The binder covered a mostly hydrophobic surface on an SCP2 sterol-binding domain-containing protein, formed by two helical stretches and the loops and short strand between them.

Target sequence: MADSGTGGIGGASGAEGIAGLDFASVTPEEFAKIVKGLSGKEITEIAQDGELRARILAEVFARMERQFKPDVAGSLKALIRWKITGVEEVVYETEIAEGTCTVREGRSDAEPRVTLIMSDAEFLKLVSGNASPVTMFMMRKVKIAGDVALASGLTRYFDIPKA

Starting binder, 83 residues: SELRKVRSKLKAKQIFYIELAKQDLSKEEVLEIKKNFYEFVREAKEILRKAGESEEAKELREKLKTVVRLYEKFFREKLKEFQ

Co-folded model of the target and the binder:
Amino acid sequence: MADSGTGGIGGASGAEGIAGLDFASVTPEEFAKIVKGLSGKEITEIAQDGELRARILAEVFARMERQFKPDVAGSLKALIRWKITGVEEVVYETEIAEGTCTVREGRSDAEPRVTLIMSDAEFLKLVSGNASPVTMFMMRKVKIAGDVALASGLTRYFDIPKA
Amino acid sequence: SELRKVRSKLKAKQIFYIELAKQDLSKEEVLEIKKNFYEFVREAKEILRKAGESEEAKELREKLKTVVRLYEKFFREKLKEFQ
């Protein structure tokens, strides 16, 4: 009803707010609040615009690289495959090795240590801190193939607020 | 194989049990998790029943009993918090 109210981003409401978001400058806490304010309907509307969906996913994954915590990761070596379901499946891979985190769109031939399968909405909730991997798994909002222990604690390697 | 899938899901449920107990869950979330858990149990029992008496099937039946006991205690304790 009143989702046309204020926004911290040019007065825009939910969907417009994330569409115009400066992902490079937004704080983890601000990002969490923005995603928390999005309804499922708003996320569905965003995801139906293929160009907008692709841009948002690319920005969120690029943000993941920037939020990486090398000191927490230590000697962790993992290839993580993300399958983001929606109008069409989009695949990203996160490679953590030697204290670095590299994200790329697409599926390599390498065997991932863990594969995570979730919707656009669940992905936004996870990476913003609005859902925990454990709760998402137990509520069947994410499918996990491979190293479940890595998946269960994945968000600790990134600067993400606790839900 | 179907048995390998059961083994993987049981392992995942055991790994997640400790972390699940730490979550601040609403009643609705506990009930949804409980519903999903018993769907898994029903599916696993059917697969194990069809697998007969192989050594792997016997091992997985015992693991399933253990996981069920853990989760039933968890559900019972959590649902008491909402009474």

The binder's first helix laid Ala12, Ile15, Phe16 and Leu20 across a target patch including Val134, Phe137, Met138 and Val148. Its second helix ran past target Met139 and Arg140, and Tyr71 reached Met138 from the third. All structures and outcomes here were computed, not measured. Each trial was compared with the parent sequence, the best design up to that point.

## Trial 1

Adding I15W+Q23Y+N36Y was predicted to weaken binding. Binder Trp15 kept target Ala149 but lost Val148. Tyr23 gave up a hydrogen bond to target Ser132, and Tyr36 lost those to Met138 and Arg140. Binder Glu43 gained a salt bridge to Arg140, but trading hydrogen bonds for aromatic bulk apparently did not pay.

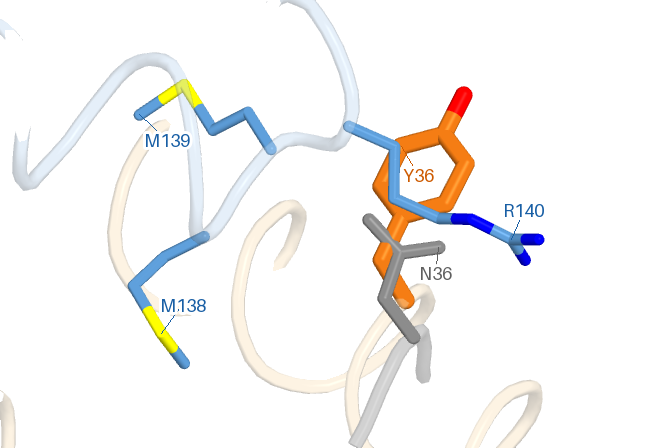
N36Y beside target Met138, Met139 and Arg140, with the old side chain gray, the new one orange and the target blue. Here and below, any dashes link polar atoms that lie close in one sampled model; the text counts only contacts that most of the models share.

## Trial 2

The binder with I15A+L20N fell far below the parent sequence in predicted binding and could not be placed reliably. Binder Ile15 had covered target Val148 and Ala149, and Leu20 had covered Val134 and Met138. Shrinking one and making the other polar probably removed too much hydrophobic contact.

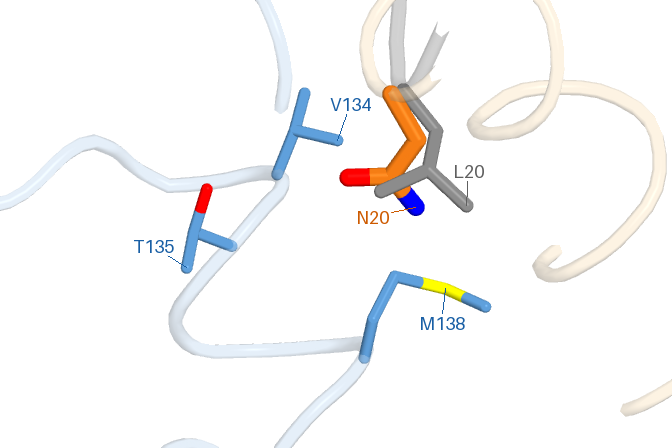
L20N with target Val134, Thr135 and Met138.

## Trial 3

For E19A+L20W+Q23H, the predicted binding outlook was strongly negative, and the binder's position became uncertain. Binder Glu19 and Leu20 had both touched target Val134, while Gln23 had hydrogen-bonded to Ser132. Tryptophan may have been too bulky for the leucine's place, though it was not tested alone.

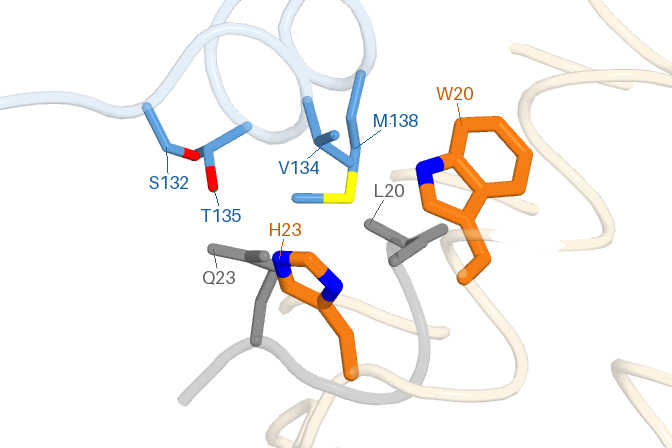
L20W and Q23H with target Ser132, Val134, Thr135 and Met138.

## Trial 4

Given F16L+Q23P+E32D, predicted binding dropped sharply, leaving no dependable model of the complex. Binder Phe16 had sat centrally among target Val134, Phe137, Ile144, Val148 and Ser152, a space leucine would probably underfill. Proline also removed the side chain that bonded to target Ser132, and aspartate shortened the one against Met139, so the cause remained unresolved.

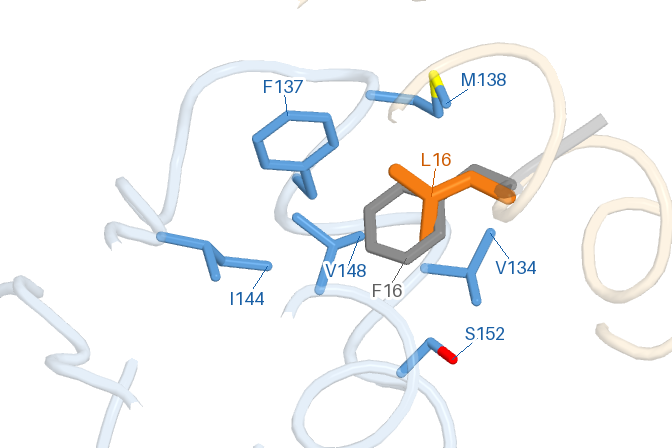
F16L among target Val134, Phe137, Met138, Ile144, Val148 and Ser152.

## Trial 5

I15R+Q23E left predicted binding about as it was, and the parent sequence stayed. Binder Arg15 exchanged isoleucine's contacts with target Val148 and Ala149 for a hydrogen bond to Ser152, while Glu23 preserved the bond to Ser132. A long polar side chain could apparently compensate for lost packing here.

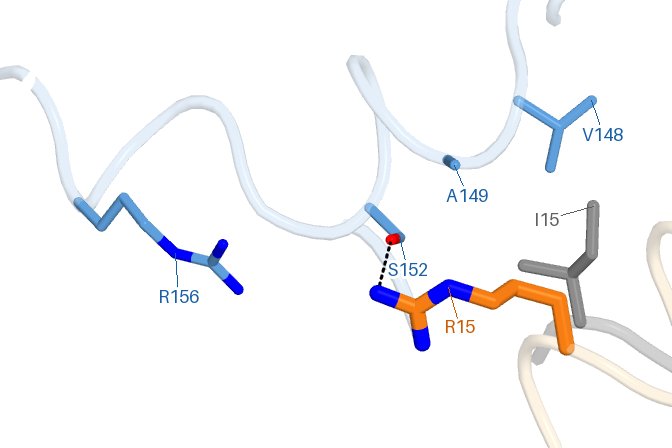
I15R with target Val148, Ala149, Ser152 and Arg156.

## Trial 6

Adding E32M+I33Y+F40S was expected to make binding much tighter, and all three changes were carried forward. Binder Met32 met target Met139 as glutamate had, but with an uncharged side chain better suited to methionine. Tyr33 kept isoleucine's contacts with target Met138 and Met139 and added a hydrogen bond to Thr135. Ser40, like the phenylalanine before it, only grazed Arg140. Elsewhere, binder Phe16 reached Pro133 and Gln23 lost its bond to Ser132. No change could be credited individually.

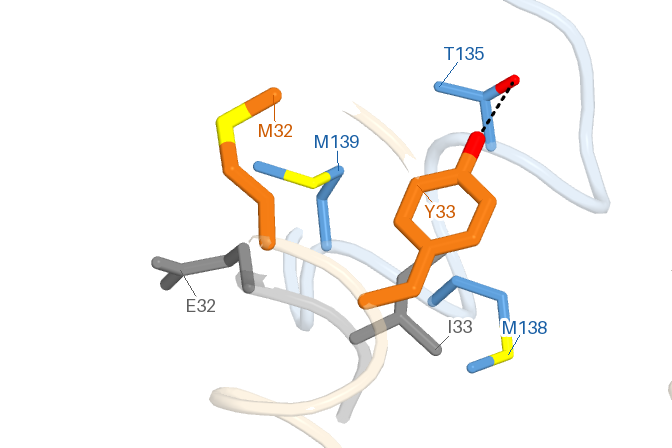
I33Y and E32M with target Thr135, Met138 and Met139.

## Trial 7

The binder with L20I was predicted to underperform the parent sequence badly, with no convincing placement on the target. Binder Leu20 had rested against target Val134 and Met138. Isoleucine is equally large and similarly hydrophobic but branches nearer the backbone, so shape seemed to matter here.

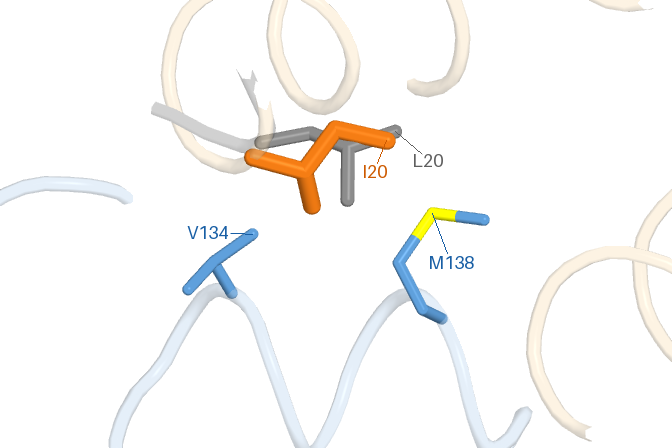
L20I, overlaid on the parent's pose, with target Val134 and Met138.

## Trial 8

For K13Y, the predicted outlook was positive, and this became the parent sequence. Binder Lys13 had touched target Phe137, whereas the tyrosine spanned Phe137 and Met138, plausibly because a ring suits aromatic and sulfur-containing neighbors. Binder Ser40 gained a hydrogen bond to Arg140. The improvement came despite Lys9 approaching that like charge, Glu39 losing its salt bridge to it, and Tyr33 losing its bond to Thr135.

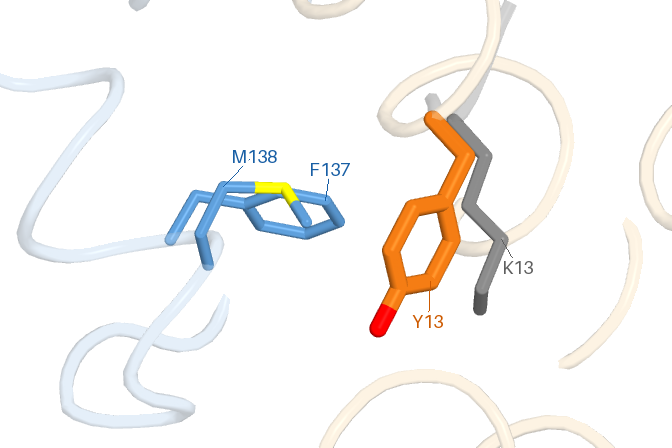
K13Y with target Phe137 and Met138.

## Trial 9

Given E39D, modelled binding stayed level, and the change was not kept. Binder Glu39 had leaned on target Arg140, which the shorter aspartate hardly reached. That contact apparently contributed little.

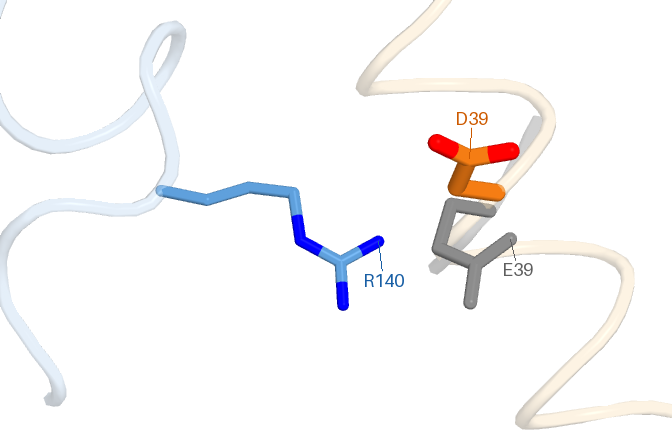
E39D beside target Arg140.

## Trial 10

Y13P greatly weakened predicted binding. Binder Pro13 still touched target Phe137 but lost Met138, and Phe16 slipped off Pro133. Restored polar contacts from binder Asn36 and Glu39 to Arg140 did not compensate. Proline removed the aromatic ring and may also have distorted the helix in the middle of the interface.

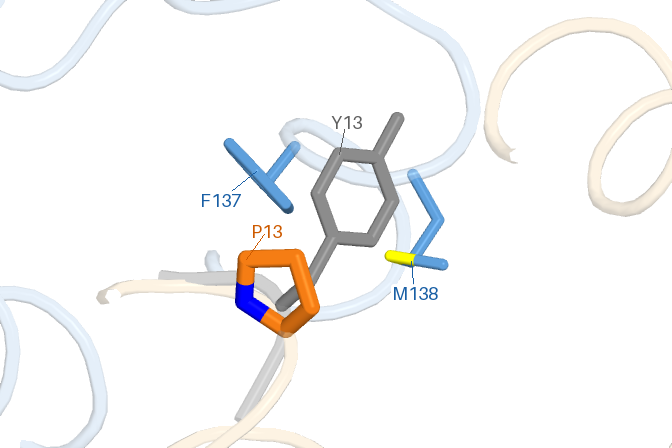
Y13P with target Phe137 and Met138.

## Trial 11

Adding I15F+Q23M was predicted to tighten binding, and both changes were kept. Binder Phe15 extended isoleucine's coverage of target Val148 and Ala149 to Ser152. Met23 settled against Val134, which glutamine had only brushed. Binder Lys11 also gained contact with Val148 and a hydrogen bond to the Gly146 backbone, and Glu19 bonded to Ser152. Broader hydrophobic coverage was a plausible cause, though neither change was isolated.

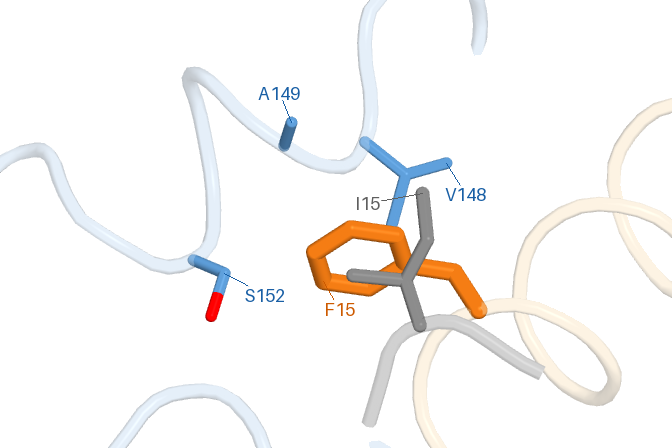
I15F with target Val148, Ala149 and Ser152.

## Trial 12

The binder with S8F+L20R came out far behind the parent sequence in predicted binding. Binder Phe8 touched target Ala145, just as serine had, while Arg20 lost leucine's contact with Met138 and found no stable replacement. Binder Lys11, Phe16 and Glu19 also lost contacts. A charge in the leucine's hydrophobic site was the likelier cause.

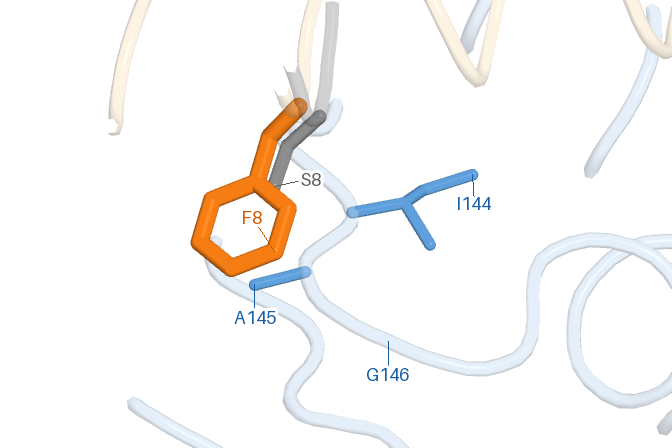
S8F with target Ile144, Ala145 and Gly146.

## Trial 13

For A12V+E39F, the predicted outlook was neutral, so the parent sequence stood. Binder Val12 added target Ile144 to alanine's contacts with Phe137 and Val148, and Phe39 lay against Arg140 as glutamate had. There seemed to be room for both, but extra contact brought no evident benefit.

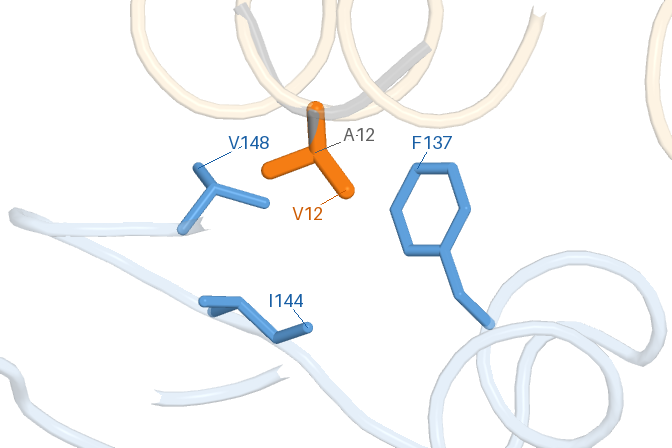
A12V with target Phe137, Ile144 and Val148.

## Trial 14

Given S8N+L20P+N36R, computed binding fell steeply. Binder Asn8 and Pro20 still touched target Ala145 and Met138, respectively, but Arg36 lost asparagine's hydrogen bond to the Met138 backbone and put a positive charge beside Arg140. Binder Ala12 lost Val148, and Tyr71 lost Met138. Either that charge or replacing Leu20 with proline could have unsettled the interface.

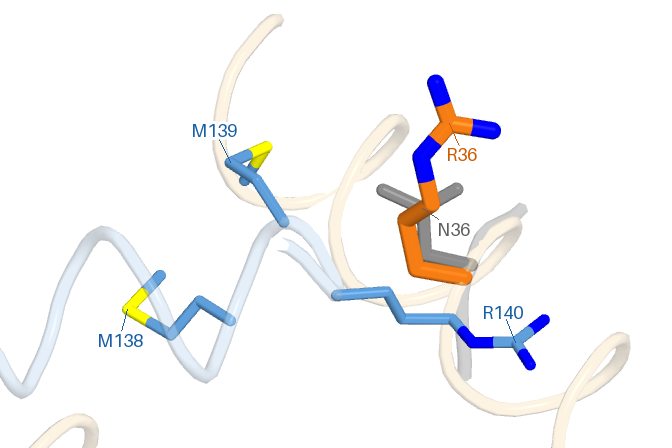
N36R with target Met138, Met139 and Arg140.

## Trial 15

I18P left predicted binding essentially unchanged and was not adopted. Neither residue at binder position 18 made lasting contact with the target, although neighboring Glu19 lost its hydrogen bond to target Ser152. The contacts did not explain why this helix tolerated a proline here.

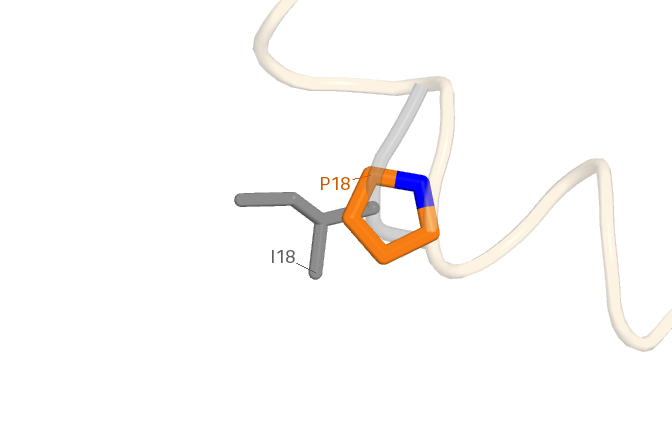
I18P, with no target residue close enough to draw.

## Trial 16

Adding F15V+Q83N was expected to make binding much weaker, and the binder no longer had a trustworthy placement. Binder Gln83, at the chain's end, had made no persistent target contact. Suspicion therefore fell on Val15, probably too short to cover target Val148, Ala149 and Ser152 as phenylalanine had.

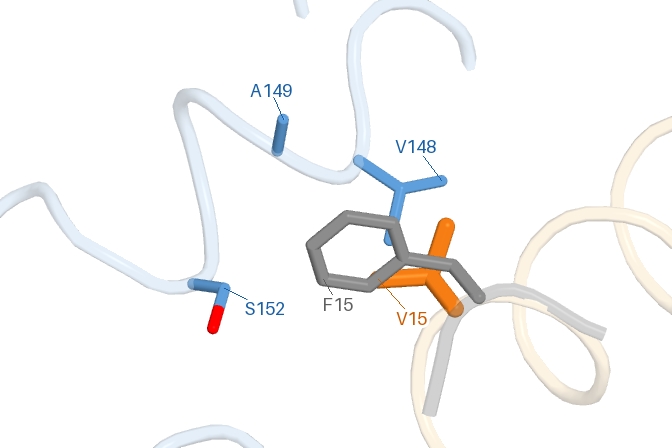
F15V, overlaid on the parent's pose, with target Val148, Ala149 and Ser152.

## Trial 17

The binder with K22G roughly matched the parent sequence in predicted binding and did not replace it. Neither Lys22 nor the glycine engaged the target consistently. Binder Glu19 again lost its bond to target Ser152, suggesting that bond was dispensable.

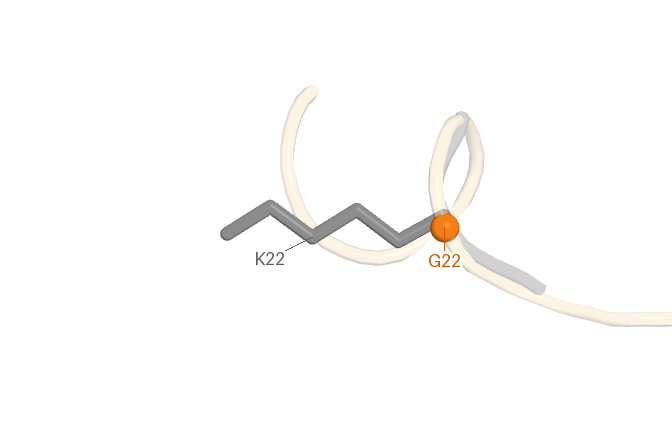
K22G, with no target residue close enough to draw.

## The final design and the target's preferences

The best design came from trial 11 and carried K13Y+I15F+Q23M+E32M+I33Y+F40S. Its interface was modelled with confidence, and its predicted binding was far better than the starting binder's.

Final binder: SELRKVRSKLKAYQFFYIELAKMDLSKEEVLMYKKNFYESVREAKEILRKAGESEEAKELREKLKTVVRLYEKFFREKLKEFQ

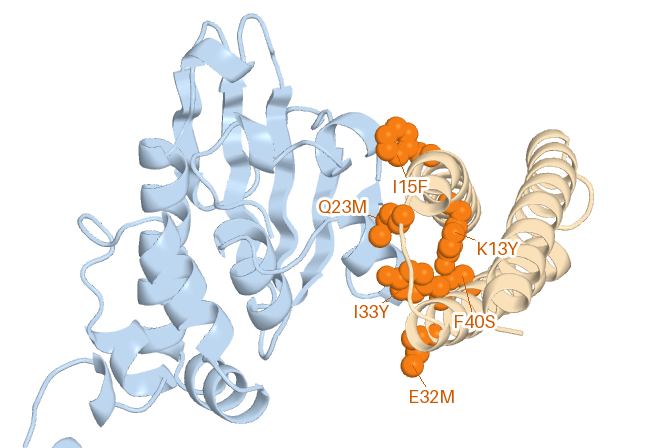
The final complex, with the target pale blue, the binder pale orange and side chains differing from the start as orange spheres.

The predictions favored a broad aromatic and hydrophobic face on the binder's first helix: Tyr13 over target Phe137 and Met138, Phe16 in the central patch, and Leu20 against Met138. Every variant replacing Leu20 fared far worse, even with isoleucine alone. Binder position 15 seemed to need reach along target Val148, Ala149 and Ser152. Phenylalanine featured in a gain and arginine was tolerated, while alanine, valine and the bulkier tryptophan appeared in losses, always alongside other changes.

Around that core, the predictions favored binder Met23 on target Val134, and Met32 and Tyr33, introduced with Ser40, around the target's methionines. Binder Asn36 appeared worth keeping for its hydrogen bond to the Met138 backbone, whereas positions 12, 18, 22 and 39 tolerated the changes tried. The modelled results argued against shrinking the core side chains, putting proline at binder position 13, altering Leu20, or giving up hydrophobic coverage for polar contacts with target Arg140.